Student: The target is a flavodoxin-like domain-containing protein from Corynebacterium, and the chain shown may be only one domain of it. Its sequence is: MRPCLLVVHHSPTHTLRAATDTVLRAAEAAAAEINATLPAERHLEVRERDALEPDATELLGASALLFGTSANFGYISGALKHYFDSTYLQVTTDESYTARAVPFGYWIRGGYDTTGAQKAMDAITTGYGWTMASSPVCFTGDPVPHSDDLRALAENTVGAWYAALD
The binder is a nanobody, numbered sequentially along the chain shown. The starting sequence is: QVQLQESGGGLVQPGGSLRLSCAASGSTFSSDSVGWYRQPPGKQREWVATIFPWDRIWYADSVKGRFAISRDNAKNTVYLQMNDLKPEDTAVYYCNAKRDDRVSWGQGTQVTVSS

Computed backbone of the complex, before any changes:
Amino acid sequence: MRPCLLVVHHSPTHTLRAATDTVLRAAEAAAAEINATLPAERHLEVRERDALEPDATELLGASALLFGTSANFGYISGALKHYFDSTYLQVTTDESYTARAVPFGYWIRGGYDTTGAQKAMDAITTGYGWTMASSPVCFTGDPVPHSDDLRALAENTVGAWYAALD
Amino acid sequence: QVQLQESGGGLVQPGGSLRLSCAASGSTFSSDSVGWYRQPPGKQREWVATIFPWDRIWYADSVKGRFAISRDNAKNTVYLQMNDLKPEDTAVYYCNAKRDDRVSWGQGTQVTVSS
Repeated sequence: MRPCLLVVHHSPTHTLRAATDTVLRAAEAAAAEINATLPAERHLEVRERDALEPDATELLGASALLFGTSANFGYISGALKHYFDSTYLQVTTDESYTARAVPFGYWIRGGYDTTGAQKAMDAITTGYGWTMASSPVCFTGDPVPHSDDLRALAENTVGAWYAALD
Repeated sequence: QVQLQESGGGLVQPGGSLRLSCAASGSTFSSDSVGWYRQPPGKQREWVATIFPWDRIWYADSVKGRFAISRDNAKNTVYLQMNDLKPEDTAVYYCNAKRDDRVSWGQGTQVTVSS
């Protein structure tokens, strides 16, 4: 099985999709650069997952992770919460998985305030034992001014995975 | 088979600068991705920066804007210029060269940032 960067999100609006696409394009570009130095069986695949379609087995198999959410009513999106609720027990009881300290990152786009959503993300992801690969990108409004930060988030997460390869 | 040796470490005060060298022998590494890593006292080794064969460069967030990696193929050497050094940059610094499924590590050089 090829290594996988799993990008989990639910982006139902144009604004949320724009941020997600910036992350996805940067992750795919970074993976393509790194894969040029690797044999085919070690190529990093970038895989997108709608948070409303949780798959715990897929999450267990991921080599690196990115999560995207809106900030809704001081919290993460219901879609991403559903993903975590649906995968938490199976993933966190797999002792070999949490010992791997899988690198991860996240972004949050809010209309007003992202601090409650960020607090929730930090609390939830601590339970999984993942290692933060990059500072989270939390912003309000238009994603275009934050494109460099979103690209860096993706690049740093791919980079953390690549740096750990033996 | 490439062999790597780091040099340029030492003791420096906060705000100071050092330039580390990763010199290759045994073969050229112009086709390798060369990375710098550091191991702070009592902590796991962490990634610092990578330069790819086509000269694309990635930096860890903690060093971006302060550190600069460069390659000199004529000298078969990769450099890490470290500016605005902080006590938390104290570590043994290692370089490696990656190509296909092979990784070669250097022996490491100590950097100590202390007032």
How does this design sit on the target?

Tutor: Every statement about binding here is read off predicted structures; nothing has been measured. In the model, the nanobody covers a patch of target helices, including E33, I34, T37, Y162 and A163, plus nearby loops. In CDR1, S33 hydrogen-bonds to the target's Y162. In CDR2, F52 rests on I34 and Y162, W54 on E33 and T37, and W58 on A30, I34, V158 and G159, while R56 forms salt bridges with E33 and E155. In CDR3, the side chain of K98 hydrogen-bonds to the backbone of Y162 and L165, and D100 pairs with T37 backbone to backbone. The framework residues Y37 and W47 lie against A163.

Student: The first trial is T50G, in CDR2. What happens when that threonine becomes glycine?

Tutor: Predicted affinity decreases, so the parent sequence stays as it is. T50 only grazes the target's Y162, and the glycine variant gives no reliable pose to compare. Losing the side chain may cost a little shape and order, but the contacts don't settle it.

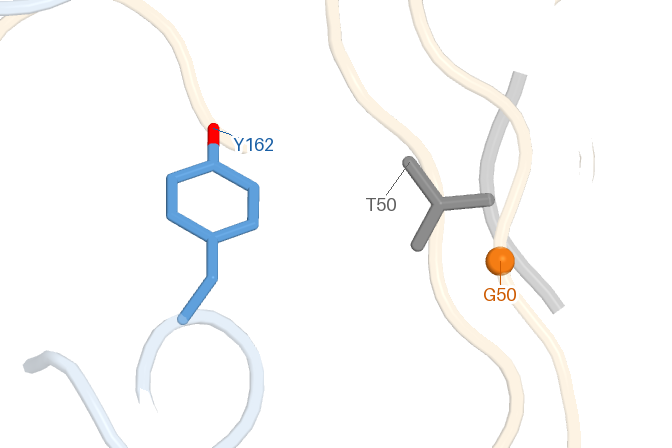
Close-up of T50G beside the target's Y162, with the old side chain gray, the new one orange and the target residue blue. The close-ups each come from a single predicted structure, whose polar contacts are dashed; the discussion ignores those that don't recur across predictions.

Student: Next is D101F in CDR3, which replaces a small acid with a large aromatic. How does it fare?

Tutor: It lowers predicted affinity, and the substitution is dropped. D101 sits lightly near the target's P39 and R42. The model can't place the phenylalanine version dependably, but one plausible cost is the loss of a negative charge near the positive R42.

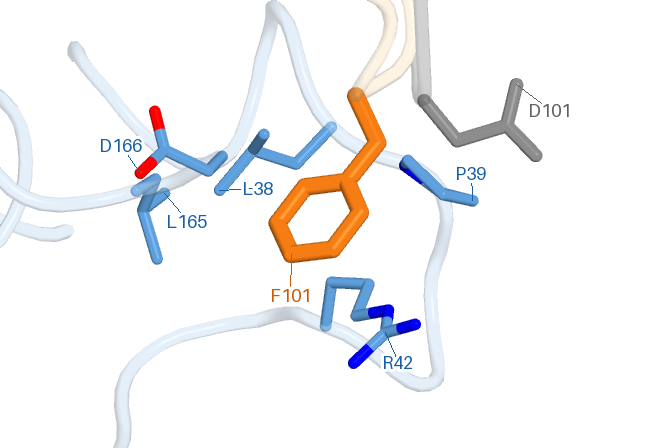
Close-up of D101F with the target's L38, P39, R42, L165 and D166.

Student: Two positions earlier in CDR3, the trial is R99Y. What does tyrosine do there?

Tutor: Predicted affinity decreases again, and the parent sequence is unchanged. R99 has only slight contact with the target's T37, and no trustworthy pose exists for Y99. The contacts therefore don't explain the drop.

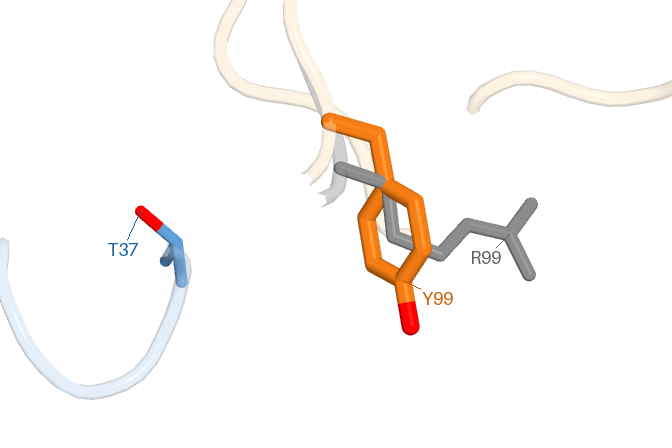
Close-up of R99Y with the target's T37.

Student: R56L is in CDR2, and it swaps a charged side chain for a greasy one. What is the result?

Tutor: A decrease in predicted affinity, so R56 remains. This arginine bridges two target acids, E33 and E155. Leucine has no charge to offer them, which probably accounts for the loss, although the variant's own pose is unclear.

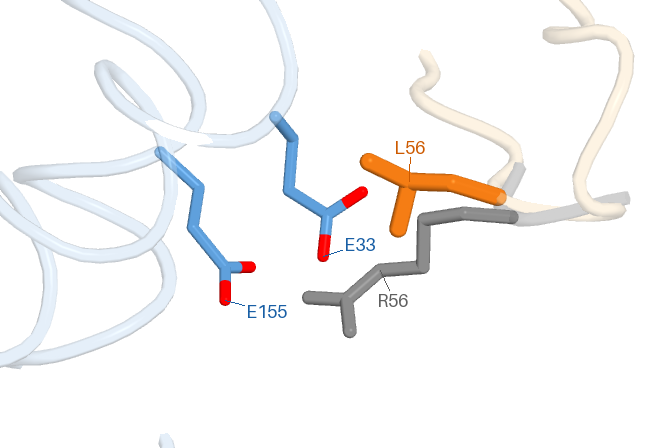
Close-up of R56L with the target's E33 and E155.

Student: Still in CDR2, the next trial is W54S, from a bulky aromatic to a small polar residue. Where does that lead?

Tutor: Predicted affinity increases by a large margin, and W54S joins the parent sequence. W54 lay over the target's E33 and T37; S54 instead hydrogen-bonds to E33. Its neighbors gain contacts too: F52 with E33, P53 with T37, and W58 with E155. R56 loses its salt bridge to E33 but keeps the one to E155. A likely reason is that a small polar side chain suits the charged E33 better than a broad aromatic one.

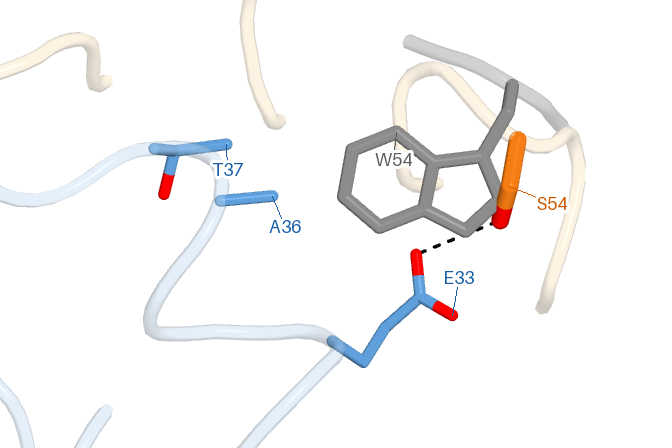
Close-up of W54S with the target's E33, A36 and T37.

Student: From that new parent sequence comes K98R in CDR3, one positive residue for another. Does so similar a side chain matter?

Tutor: Yes: predicted affinity increases, and K98R is carried forward. K98 reached the backbone of the target's Y162 and L165. R98 reaches that of L165 and D166, and rests on Y162 and L165. There are costs: R98 lies near the like-charged R42, D101 loses a salt bridge with R42, and V103 loses contact with D166. Arginine's greater capacity for hydrogen bonds may outweigh them.

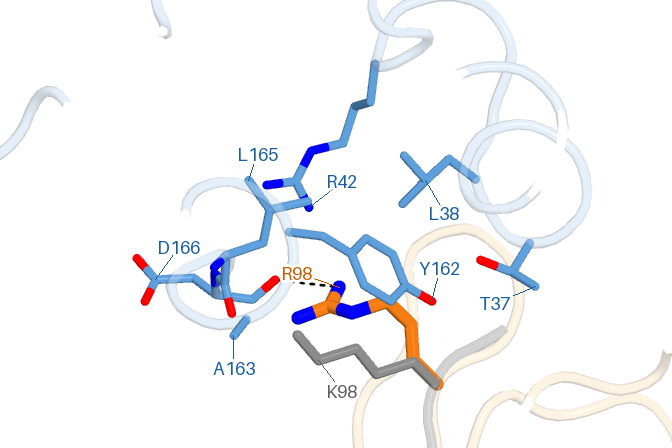
Close-up of K98R with the target's T37, L38, R42, Y162, A163, L165 and D166.

Student: Now CDR1, with S33Q. Glutamine is also polar, but longer. What follows?

Tutor: Predicted affinity decreases sharply, so S33 stays. The serine hydrogen-bonds to the target's Y162 and nestles against it. With glutamine the model finds no dependable arrangement; the extra length may simply not fit.

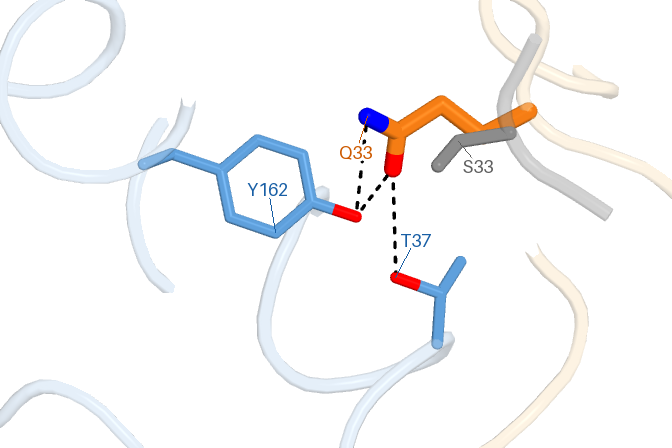
Close-up of S33Q with the target's T37 and Y162.

Student: And S33E, which has similar length but carries a negative charge?

Tutor: The drop in predicted affinity is large here as well, and the parent sequence holds. The same contact with Y162 is at stake, and again the variant's pose is uncertain. Size could be the trouble once more, though the added charge can't be separated from it.

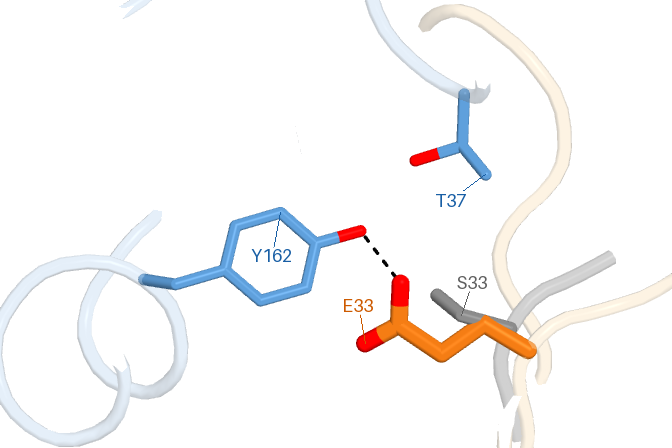
Close-up of S33E with the target's T37 and Y162.

Student: Back in CDR3, R98Q keeps a polar side chain but removes the positive charge. How does it compare?

Tutor: Much worse: predicted affinity falls strongly, and R98 is retained. The arginine held the backbone of the target's L165 and D166 while resting on Y162. No clear pose emerges for glutamine, but the result suggests that polarity without the charge is not enough here.

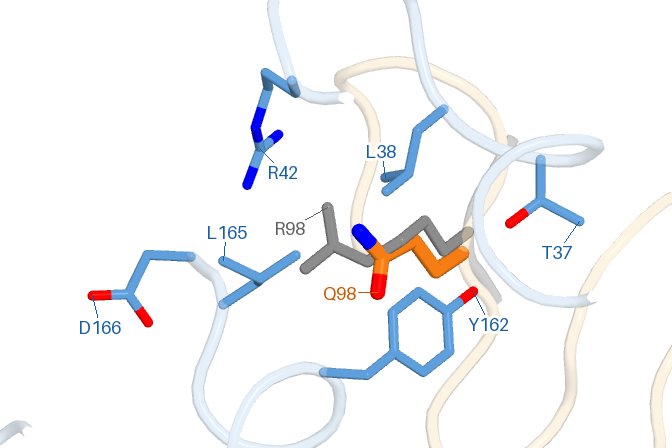
Close-up of R98Q with the target's T37, L38, R42, Y162, L165 and D166.

Student: S33W puts the largest side chain of all at the CDR1 position. What becomes of it?

Tutor: Predicted affinity decreases greatly, and the serine is kept. Tryptophan is far bulkier than the residue that sits against the target's Y162, so crowding is a reasonable guess. The model offers no firm pose to confirm it.

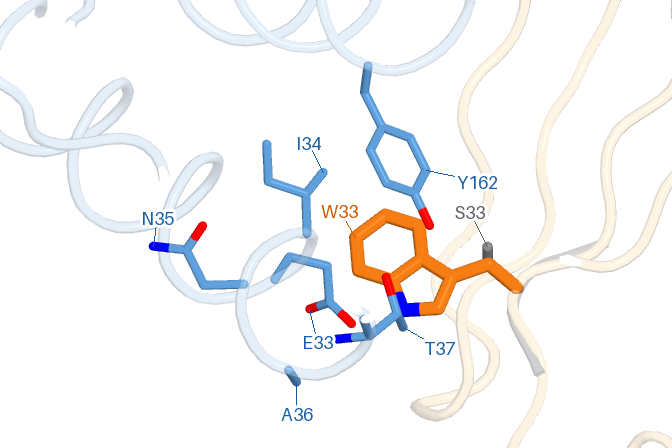
Close-up of S33W, laid onto the earlier design's pose, with the target's E33, I34, N35, A36, T37 and Y162.

Student: R56L returns, this time on the parent sequence that holds W54S and K98R. Is the answer different?

Tutor: No, predicted affinity decreases here too, and R56 stays. This time the pose is readable. L56 still touches the target's E33, but the salt bridge to E155 is gone, and W58 loses its contact with E33. D101 regains a salt bridge with R42, which evidently doesn't compensate. The lost charge remains the likeliest reason.

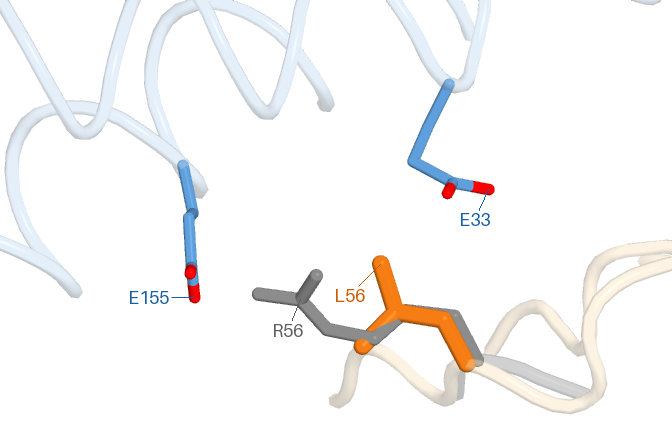
Close-up of R56L in the later parent sequence with the target's E33 and E155.

Student: D100Y is in CDR3, where the aspartate pairs with T37 through its backbone. What does a tyrosine side chain bring?

Tutor: Predicted affinity decreases, so D100 remains. Yet the backbone pairing with the target's T37 survives, and Y100 adds contact with L38 and P39. The contacts don't explain the decline; they show that more touching need not mean a better prediction.

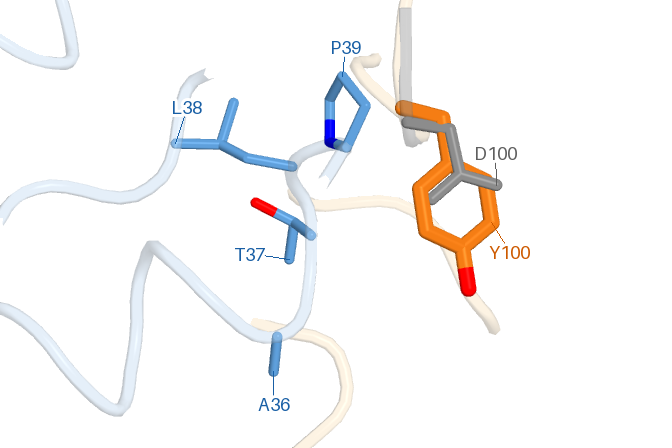
Close-up of D100Y with the target's A36, T37, L38 and P39.

Student: R99D reverses the charge at a position already tried as tyrosine. What is the outcome?

Tutor: A large decrease in predicted affinity, and R99 is kept. Arginine and aspartate both meet the target's T37 only in passing, so the local contact hardly changes, while W58 loses its touch on E33. Since acids such as E33 and E155 line the site, a negative charge may be unwelcome, but that is tentative.

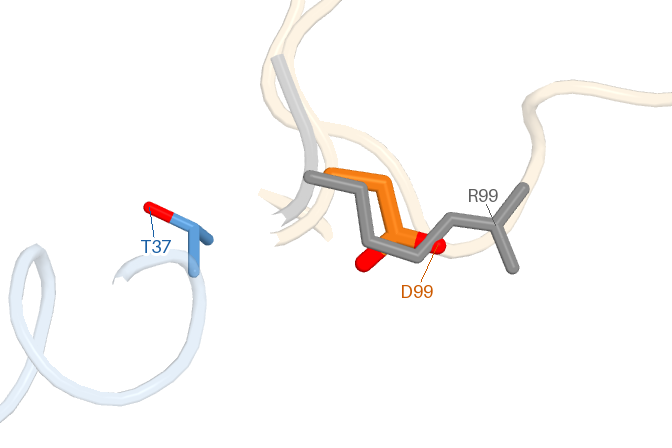
Close-up of R99D with the target's T37.

Student: R98Y trades the CDR3 arginine for an aromatic. Could it rest on the target's Y162 instead?

Tutor: That doesn't rescue it: predicted affinity drops steeply, and R98 stays. No convincing pose shows what Y98 does. Like glutamine, tyrosine lacks the positive charge, which may be what the two losses share.

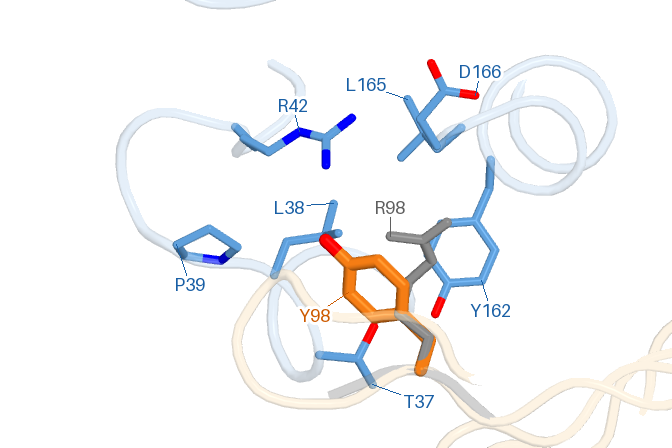
Close-up of R98Y, laid onto the earlier design's pose, with the target's T37, L38, P39, R42, Y162, L165 and D166.

Student: F52L, in CDR2, exchanges an aromatic for a smaller greasy side chain. What does the prediction say?

Tutor: Predicted affinity increases, and F52L enters the parent sequence. L52 keeps all three of the phenylalanine's partners on the target: E33, I34 and Y162. Around it, S33 gains T37, T50 gains Y162, and R56 gains A30, while Y37 loses A163 and W58 loses A30 and E33. Perhaps the slimmer side chain lets its neighbors settle closer.

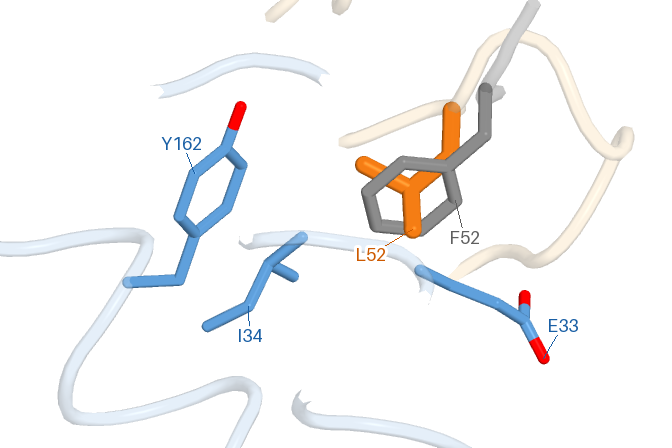
Close-up of F52L with the target's E33, I34 and Y162.

Student: W58L makes a similar aromatic-to-leucine change further along CDR2. How does that one come out?

Tutor: Predicted affinity is about the same, so W58L is not adopted. W58 touches the target's I34, E155 and G159 and hydrogen-bonds to the backbone of E155; L58 keeps only G159. Meanwhile Y37 gains A163, and W47 gains G159 and A160, though S33 loses T37 and R56 loses its packing on E155. The framework gains may offset the losses.

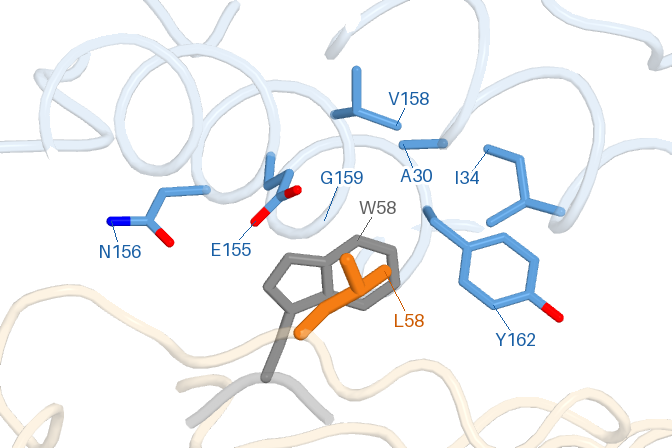
Close-up of W58L with the target's A30, I34, E155, N156, V158, G159 and Y162.

Student: S33N is a modest enlargement in CDR1, still polar and uncharged. What happens?

Tutor: Predicted affinity decreases greatly, and S33 remains. N33 keeps the hydrogen bond to the target's Y162 and even adds one to T37, but L52 loses its contact with Y162. The extra bulk may push that neighbor away, which would fit the losses with larger residues here.

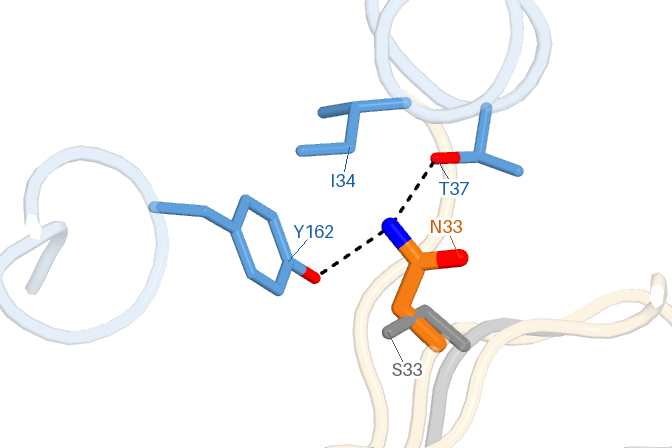
Close-up of S33N with the target's I34, T37 and Y162.

Student: R99P places a rigid residue in CDR3. Where does predicted affinity go?

Tutor: Far down, so R99 stays. The slight contact with the target's T37 disappears. Elsewhere, S33 loses T37, R56 loses A30, and W58 loses its hydrogen bond to the backbone of E155. Proline's stiffness may disturb the loop, though the contacts can't prove it.

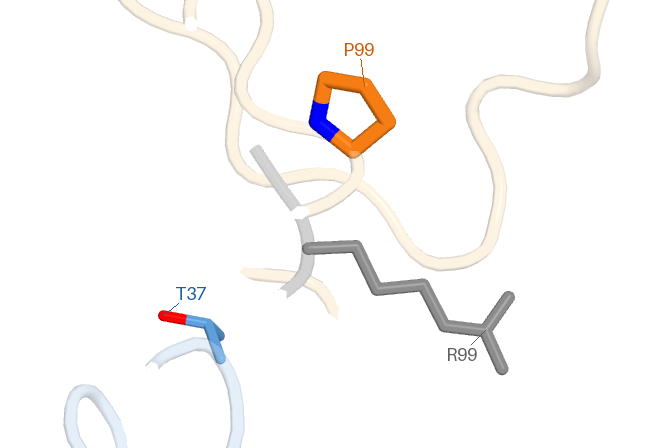
Close-up of R99P with the target's T37.

Student: Which design is best overall, then?

Tutor: The parent sequence carrying W54S, K98R and F52L, with predicted affinity far above the start. Its sequence is: QVQLQESGGGLVQPGGSLRLSCAASGSTFSSDSVGWYRQPPGKQREWVATILPSDRIWYADSVKGRFAISRDNAKNTVYLQMNDLKPEDTAVYYCNARRDDRVSWGQGTQVTVSS

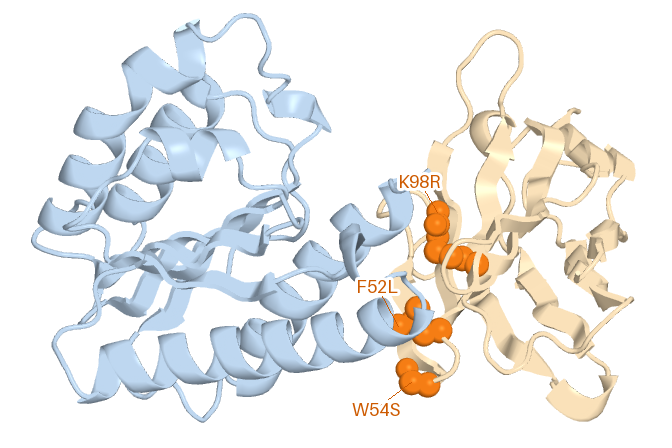
The whole final complex, with the target pale blue, the binder pale orange and the side chains that differ from the start as orange spheres.

Student: What does this target want from a binder?

Tutor: The predictions favor a small serine at 33, against Y162 and T37; every larger replacement tried does much worse. At 52, a compact greasy side chain suits I34 and Y162, with leucine ahead of phenylalanine. At 54, a small polar residue beside E33 beats tryptophan. Position 56 wants a positive charge for E33 and E155, since leucine loses in both parent sequences. At 98, arginine is preferred over lysine, and uncharged glutamine and tyrosine fall far behind.

Position 58 is more tolerant, as leucine matches tryptophan. R99 is best left alone, although its few contacts don't say why, and T50, D100 and D101 are also better kept, on the evidence of one substitution each. What to avoid is bulk at 33, lost charge at 56 or 98, and the assumption that added contact alone improves predicted affinity.